Scientist: The target is thymidine kinase from Eubacteriales: MKSMSYYMVTVLCGHVGSGKTIEITRYFKDCDILSAYNSARTMPRSKKNPTCVKQVKEISMEEYLLGKQLEKTNLYLNTYKHA

The starting nanobody, numbered sequentially, is: QVQLQESGGGLVQPGGSLRLSCAASGDISSAIYEGWYRQSPGKQRELVATIFHNGSIYHVYSVKGRFTISRENAKNAWYLQMNSLKPEDTGVYYCHAQPRGGGTSWGQGTQVTVSS

The two are predicted to dock like this:
């Protein structure tokens, strides 16, 4: 039976209007870990240096589903998704 | 352009060990990640292991506990130590790097054959 793979990636991003940074976590499924890594590290307002990725790991389906719910309520992610 | 060259492949019995090496032609200290892929006969190339820039290491489930990726920055090289080899590990192994400036680098491949 073929299993699905799930990942989380945490990146440092700029914070609108403050000049400070925040950590943003995105959650991925049905891809390889390098695709997830690259997608997260290149999101708008990510810090554009190699150290911007603070965490990358494979996660369970349960962690993925919870994480996707957290993404839906994350104002930083929802504010920039249409820009 | 960074050029990559694999070495260390060969024929080995099940349970045996091999160490693959990848040498880069230039400085890869700023690379986003380096790693190893393999391609078995009749299958697509698949990721085996990766070292990310932040030092995190990833091994696919099928090789966890048997394979270990490592890096030697001073030599612009990284390695794959393969222990407890199985016939299903047979394939062409490619080293891979993603430079910061874009463009993906691949080696030409080295054959690993695990057969009794």
């Amino acid at each position: 039976m073929k299993s699905m793979s799930y990942y989380m990636v945490t990146v440092l991003c700029g914070h609108v209007g403050s000049g400070k940074t925040i950590e943003i976590t995105r959650y991925f499924k049905d891809c390889d870990i390098l695709s997830a890594y690259n997608s997260a590290r290149t999101m708008p307002r990510s810090k554009k240096n190699p150290t911007c990725v603070k965490q990358v790991k494979e996660i369970s389906m349960e962690e993925y589903l919870l994480g996707k719910q957290l993404e839906k309520t994350n104002l930083y992610l929802n504010t920039y998704k249409h820009a | 352009q960074v050029q990559l060259q694999e070495s260390g492949g060969g024929l080995v019995q099940p349970g045996g060990s091999l160490r693959l090496s990848c040498a880069a032609s230039g400085d890869i200290s700023s690379a986003i990640y380096e790693g190893w892929y393999r391609q078995s006969p009749g299958k697509q190339r698949e990721l085996v292991a990766t070292i990310f820039h932040n030092g995190s290491i990833y091994h696919v489930y099928s090789v966890k506990g048997r394979f270990t990726i490592s890096r030697e920055n001073a030599k612009n090289a990284w390695y794959l130590q393969m222990n407890s080899l199985k016939p299903e590990d047979t394939g062409v192994y490619y080293c891979h790097a993603q430079p910061r400036g874009g463009g993906t680098s691949w080696g030409q491949g080295t054959q690993v054959t695990v057969s009794s």

Colleague: Every structure and binding outcome here comes from computation rather than experiment.

Scientist: What happens with I32A in the binder's CDR1 and Y58W in its CDR2?

Colleague: The calculation disfavors the pair. It shrinks one hydrophobic side chain and enlarges an aromatic one, but neither this design nor the start docks convincingly, so contacts can't explain the difference. The start remains the baseline.

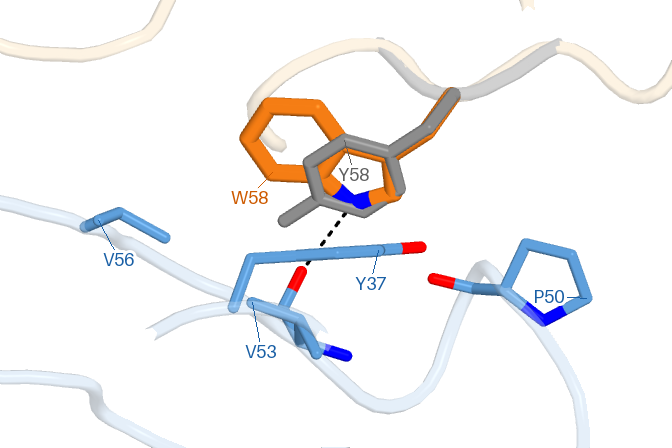
Y58W near target Y37, P50, V53 and V56, with the old binder laid onto the new pose (old side chain gray, new orange, target blue). The close-ups each come from a single predicted structure, whose polar contacts are dashed; a bond that most other predictions lack is treated as absent in the text.

Scientist: How about S30R in CDR1, with N54K and Y58M in CDR2?

Colleague: Predicted affinity falls. The design gains positive charges and trades a ring for a flexible chain, still without a reliable placement on the target.

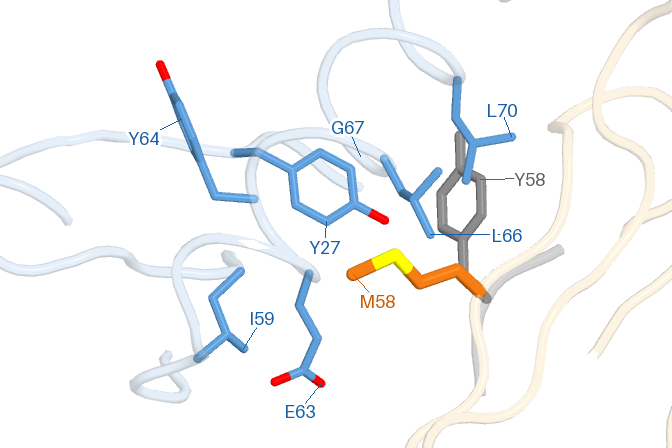
Y58M near target Y27, I59, E63, Y64 and L66, with the old binder laid onto the new pose.

Scientist: And S30Y with F52Y, a tyrosine in each of those loops?

Colleague: That comes out behind in the prediction. Tyrosine offers both a ring and a hydroxyl, but the binding mode remains too uncertain to assign partners to either.

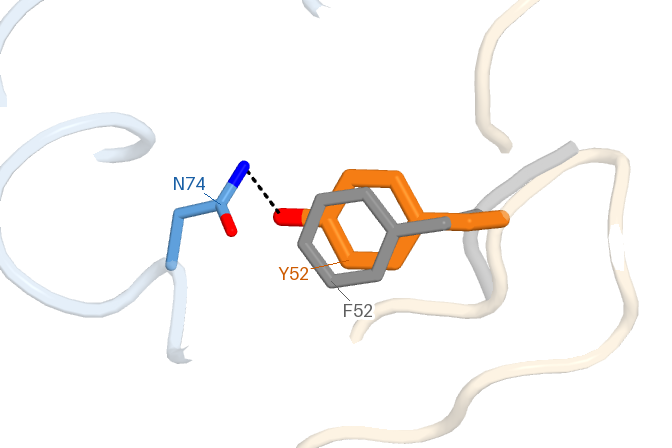
F52Y near target N74, with the old binder laid onto the new pose.

Scientist: What about S30R with Y58L?

Colleague: The modelled interaction gets weaker. With a charged residue at 30 and an aliphatic one at 58, there is again no dependable interface to interpret. We keep the start.

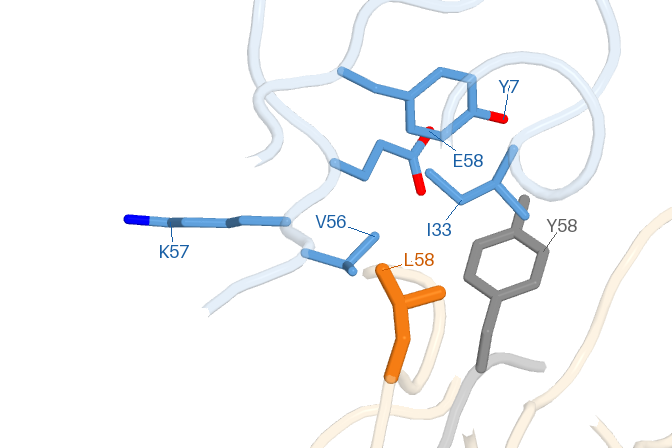
Y58L with target Y7, I33, V56, K57 and E58.

Scientist: What do I32W in CDR1 and F52L in CDR2 do?

Colleague: Predicted affinity rises sharply, and this becomes the baseline. Where there was no clear pose, binder W32 now lies against target Y37, R41, K48, N49, P50 and V53, with a backbone hydrogen bond to that tyrosine. Binder L52 meets target Y37 and V56. Tryptophan's broad ring system can cover aromatic, proline and long side-chain surfaces together, so it plausibly anchors the binder, though the mutations aren't tested separately.

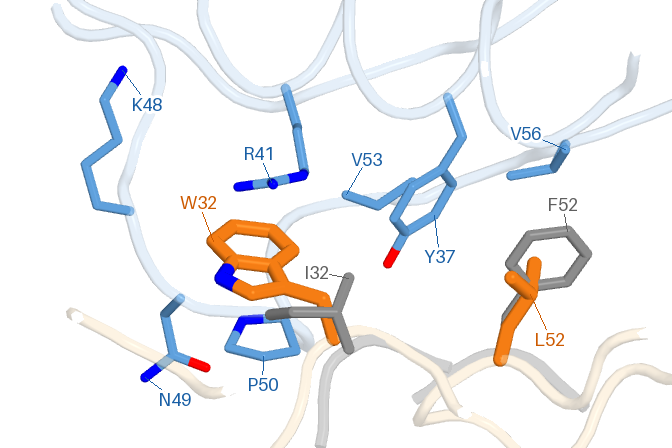
I32W and F52L with target Y37, R41, K48, N49, P50, V53 and V56.

Scientist: From there, what about A31L and Y33F in CDR1, plus S56D in CDR2?

Colleague: The calculation strongly disfavors them, and the pose becomes unreliable. In the baseline, binder Y33 rests against target L34, Y37 and N38 and hydrogen-bonds to N38, while binder A31 only grazes target P50 and binder S56 has no consistent partner. Phenylalanine lacks tyrosine's hydroxyl, but with simultaneous changes we can't blame that.

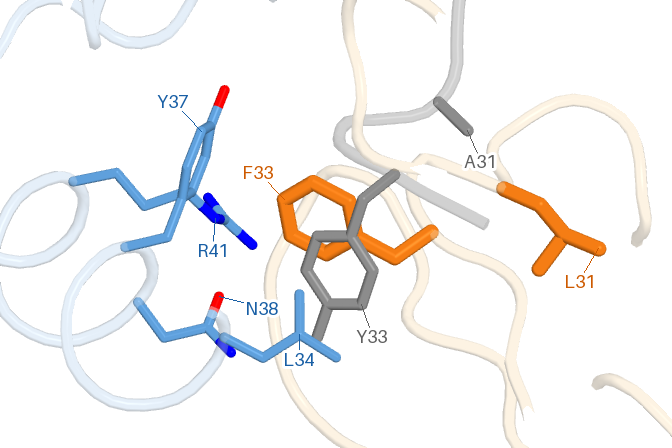
Y33F and A31L with target L34, Y37, N38 and R41.

Scientist: Suppose we change only CDR2, with L52F, H53Y and Y58D?

Colleague: That design is predicted to bind much more weakly, with no settled docking. Before, binder L52 touched target Y37 and V56, binder H53 touched target P50, and binder Y58 covered target I33. A charged aspartate in place of a ring beside isoleucine could be costly, although the bulkier residues at 52 and 53 may also matter.

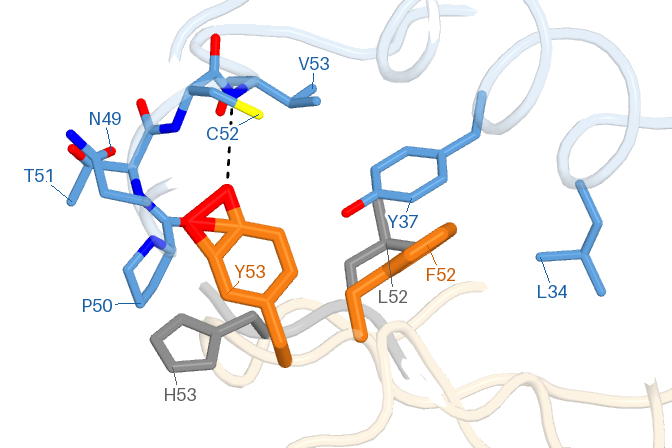
L52F and H53Y with target L34, Y37 and N49 through V53.

Scientist: What about A31L and E34A, both in CDR1?

Colleague: The pair falls far behind in the prediction. Binder position 31 loses its faint touch on target P50, position 34 has no lasting target contact either way, and binder W32 even adds target C52. These small shifts don't explain so large a drop.

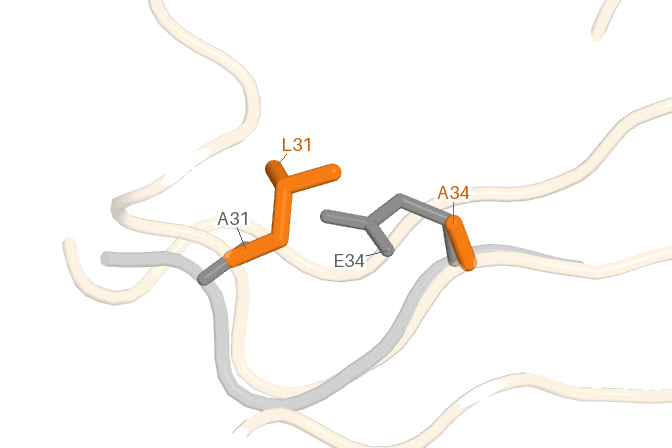
A31L and E34A, with no target residue close enough to be drawn.

Scientist: How does Y33L in CDR1 fare with T50E in CDR2?

Colleague: The modelled interaction gets much weaker, and the placement is no longer trustworthy. Binder Y33 and T50 both contacted target L34. Leucine gives up the ring and the hydrogen bond to target N38, while glutamate brings charge next to a greasy side chain. Either could spoil that patch.

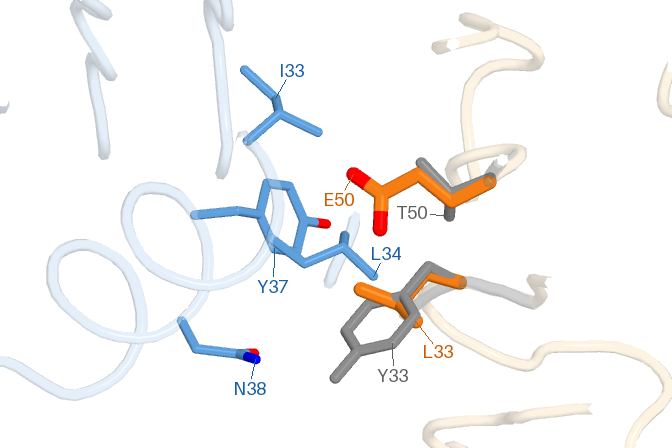
Y33L and T50E laid onto the baseline pose, with target I33, L34, Y37 and N38.

Scientist: And S30N and Y33W in CDR1, with L52M in CDR2?

Colleague: Predicted affinity falls, though the pose holds. Binder W33 still covers target L34, Y37 and N38, but without the hydrogen bond to N38. Binder M52 keeps leucine's partners, and binder N30 brushes target P50 as serine did. The binder's own framework Y37 gains a hydrogen bond to target D32. Larger side chains seem to reach no new surface here.

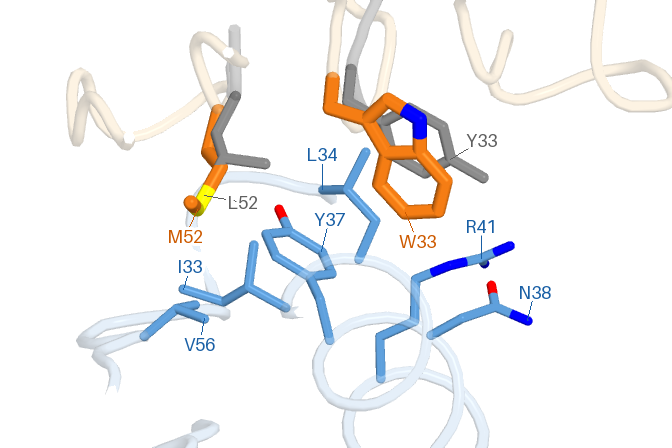
Y33W and L52M with target I33, L34, Y37, N38, R41 and V56.

Scientist: What about one mutation per loop: Y33K, Y58D and R100Q?

Colleague: This is heavily disfavored by the calculation, and no credible pose survives. Rings that covered target L34, Y37 and I33 become charged side chains, and the CDR3 arginine that lay against target P50 is replaced too. Burying charge on that hydrophobic helix face is a likely penalty, though it isn't isolated.

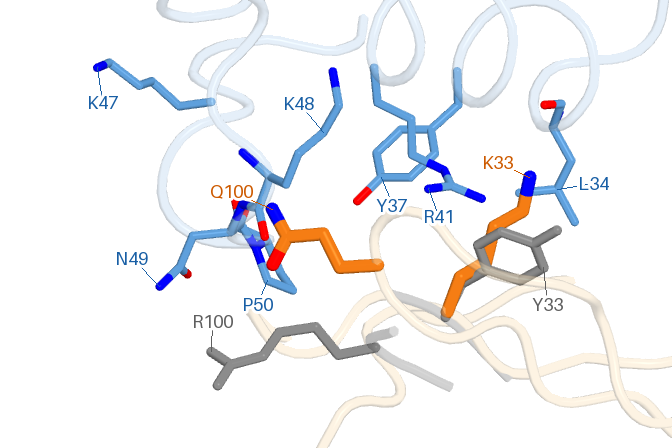
Y33K and R100Q laid onto the baseline pose, with target L34, Y37, R41 and K47 through P50.

Scientist: Within CDR1, what happens with S30R, A31F and W32G?

Colleague: Predicted affinity drops steeply. Binder G32 only skims target Y37 and P50, losing tryptophan's broad contact and the backbone hydrogen bond, while positions 30 and 31 remain marginal against target P50. Binder Y33 also stops resting on target N38. Binder H53 gains target T51 and binder Q98 hydrogen-bonds to target Y37, but these apparently can't make up for the missing ring.

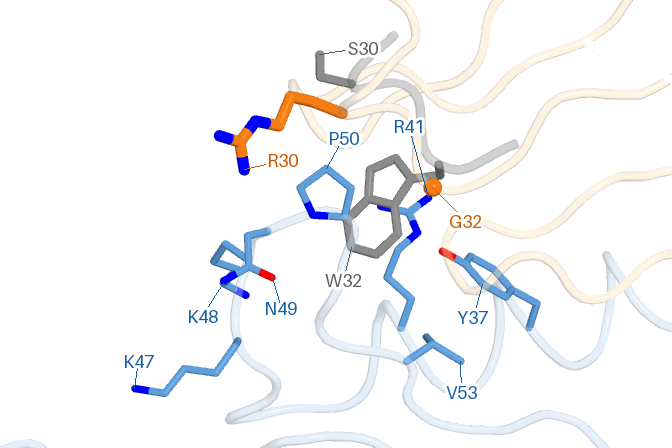
W32G and S30R with target Y37, R41, K47 through P50, and V53.

Scientist: And W32Q in CDR1, H53Q in CDR2 and R100W in CDR3?

Colleague: The design comes out far behind in the prediction, without a believable binding mode. All the replaced binder residues touched target P50. Glutamine can't supply tryptophan's flat surface, and a tryptophan at 100 doesn't rescue the design. That fits an anchoring role for W32, with the other mutations as possible contributors.

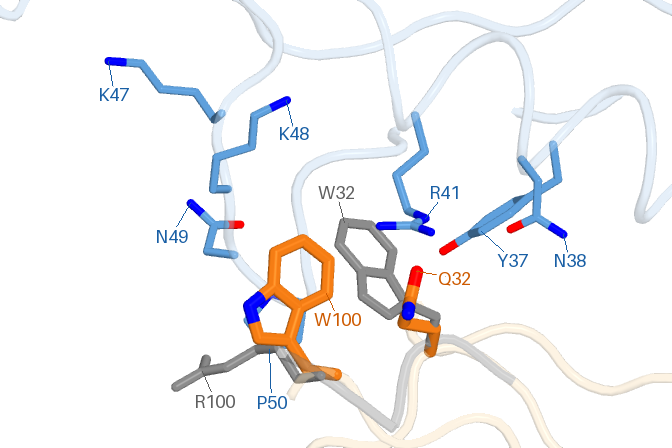
W32Q and R100W with target Y37, N38, R41 and K47 through P50.

Scientist: What about A31L and Y33F in CDR1, together with L52F in CDR2?

Colleague: The calculation favors this combination, making it the new baseline. Binder F52 keeps target Y37 and V56 and adds I33 and L34. Binder F33 retains target L34 and Y37 but releases N38, which now hydrogen-bonds to binder Q98. Binder N54 gains a hydrogen bond to the backbone of target K54, while binder L31 still only grazes target P50. Binder W32 loses target V53, and binder L47 loses target D32.

Scientist: Weren't those same mutations in disfavored designs?

Colleague: Yes, in other combinations, so context matters. The phenylalanines may form a better hydrophobic surface together, with Q98 satisfying the target's asparagine, but no single mutation earns the credit.

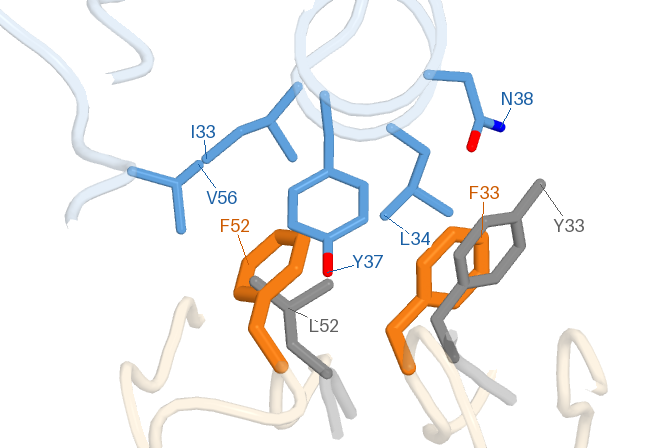
L52F and Y33F with target I33, L34, Y37, N38 and V56.

Scientist: How do H53L and N54V in CDR2 fare with Q98Y in CDR3?

Colleague: The modelled interaction weakens greatly. Binder L53 keeps target P50 but loses T51. Binder V54 touches target K54 without asparagine's hydrogen bond to its backbone, and binder Y98 merely brushes target N38 and R41 where glutamine bonded to N38. Binder W32 also loses target K48 and N49. These sites seem to need polar partners more than added hydrophobic surface.

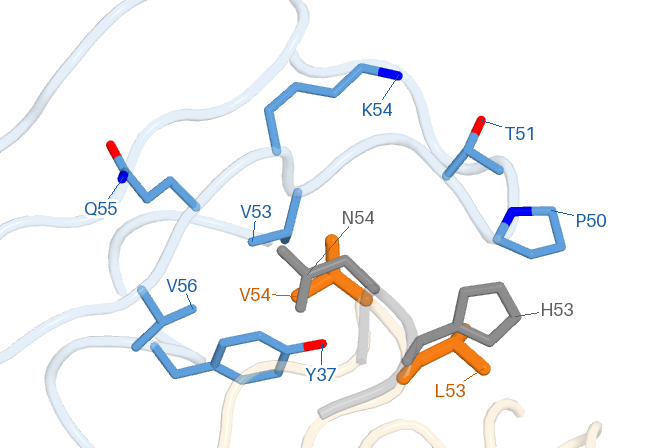
N54V and H53L with target Y37, P50, T51 and V53 through V56.

Scientist: And S30R in CDR1, S56D in CDR2 and R100A in CDR3?

Colleague: This design is predicted to bind more tightly, and we keep it. Binder S56 hardly reached target V56, whereas D56 sits against it and hydrogen-bonds to its backbone. Binder A100 keeps target P50 but gives up N49, and position 30 loses its light touch on P50. The new bond may help, as may removing an arginine near the target's lysine-bearing loop. Still, S56D and S30R also appeared in disfavored designs, and neither is isolated.

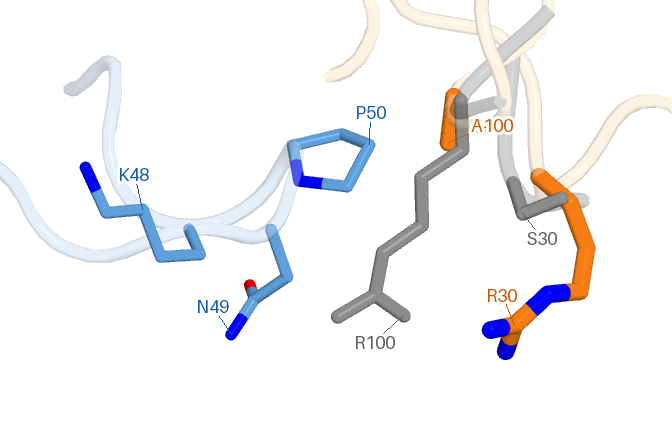
R100A and S30R with target K48, N49 and P50.

Scientist: Which design is best overall?

Colleague: That one, far ahead of the start in the prediction and with a confidently modelled interface. It carries S30R, A31L, I32W, Y33F, S56D and R100A, with position 52 back to phenylalanine: QVQLQESGGGLVQPGGSLRLSCAASGDISRLWFEGWYRQSPGKQRELVATIFHNGDIYHVYSVKGRFTISRENAKNAWYLQMNSLKPEDTGVYYCHAQPAGGGTSWGQGTQVTVSS

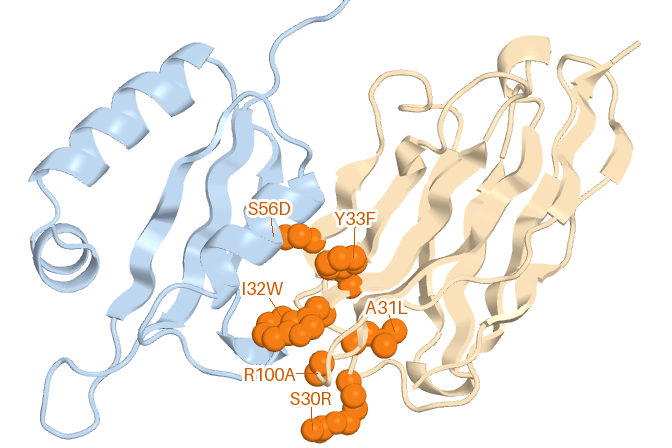
The final complex, with the target pale blue, the binder pale orange, and side chains that differ from the start as orange spheres.

Scientist: So what does this target want from a binder?

Colleague: The predictions favor an aromatic center with polar partners around it. Tryptophan at binder position 32 spans target Y37, R41, K48 through P50, and C52. Binder F33 and F52 cover the hydrophobic helix face around target L34 and Y37, with F52 also reaching I33 and V56. Binder Y37, L47 and T50 surround target L34, and binder Y58 covers target I33.

At the edges, the favored design uses hydrogen-bonding side chains: binder N54 and D56 to the backbone of the target strand at K54 and V56, and binder Q98 to target N38. Binder K64 adds a salt bridge with target E58. Binder H53 meets target P50 and T51, while alanine suffices at binder position 100.

The calculations argue against shrinking binder W32, putting charge at binder positions 33, 50 or 58, and swapping N54 and Q98 for greasier side chains. All of this is inferred from combined mutations, so each substitution needs judging alongside its neighbors.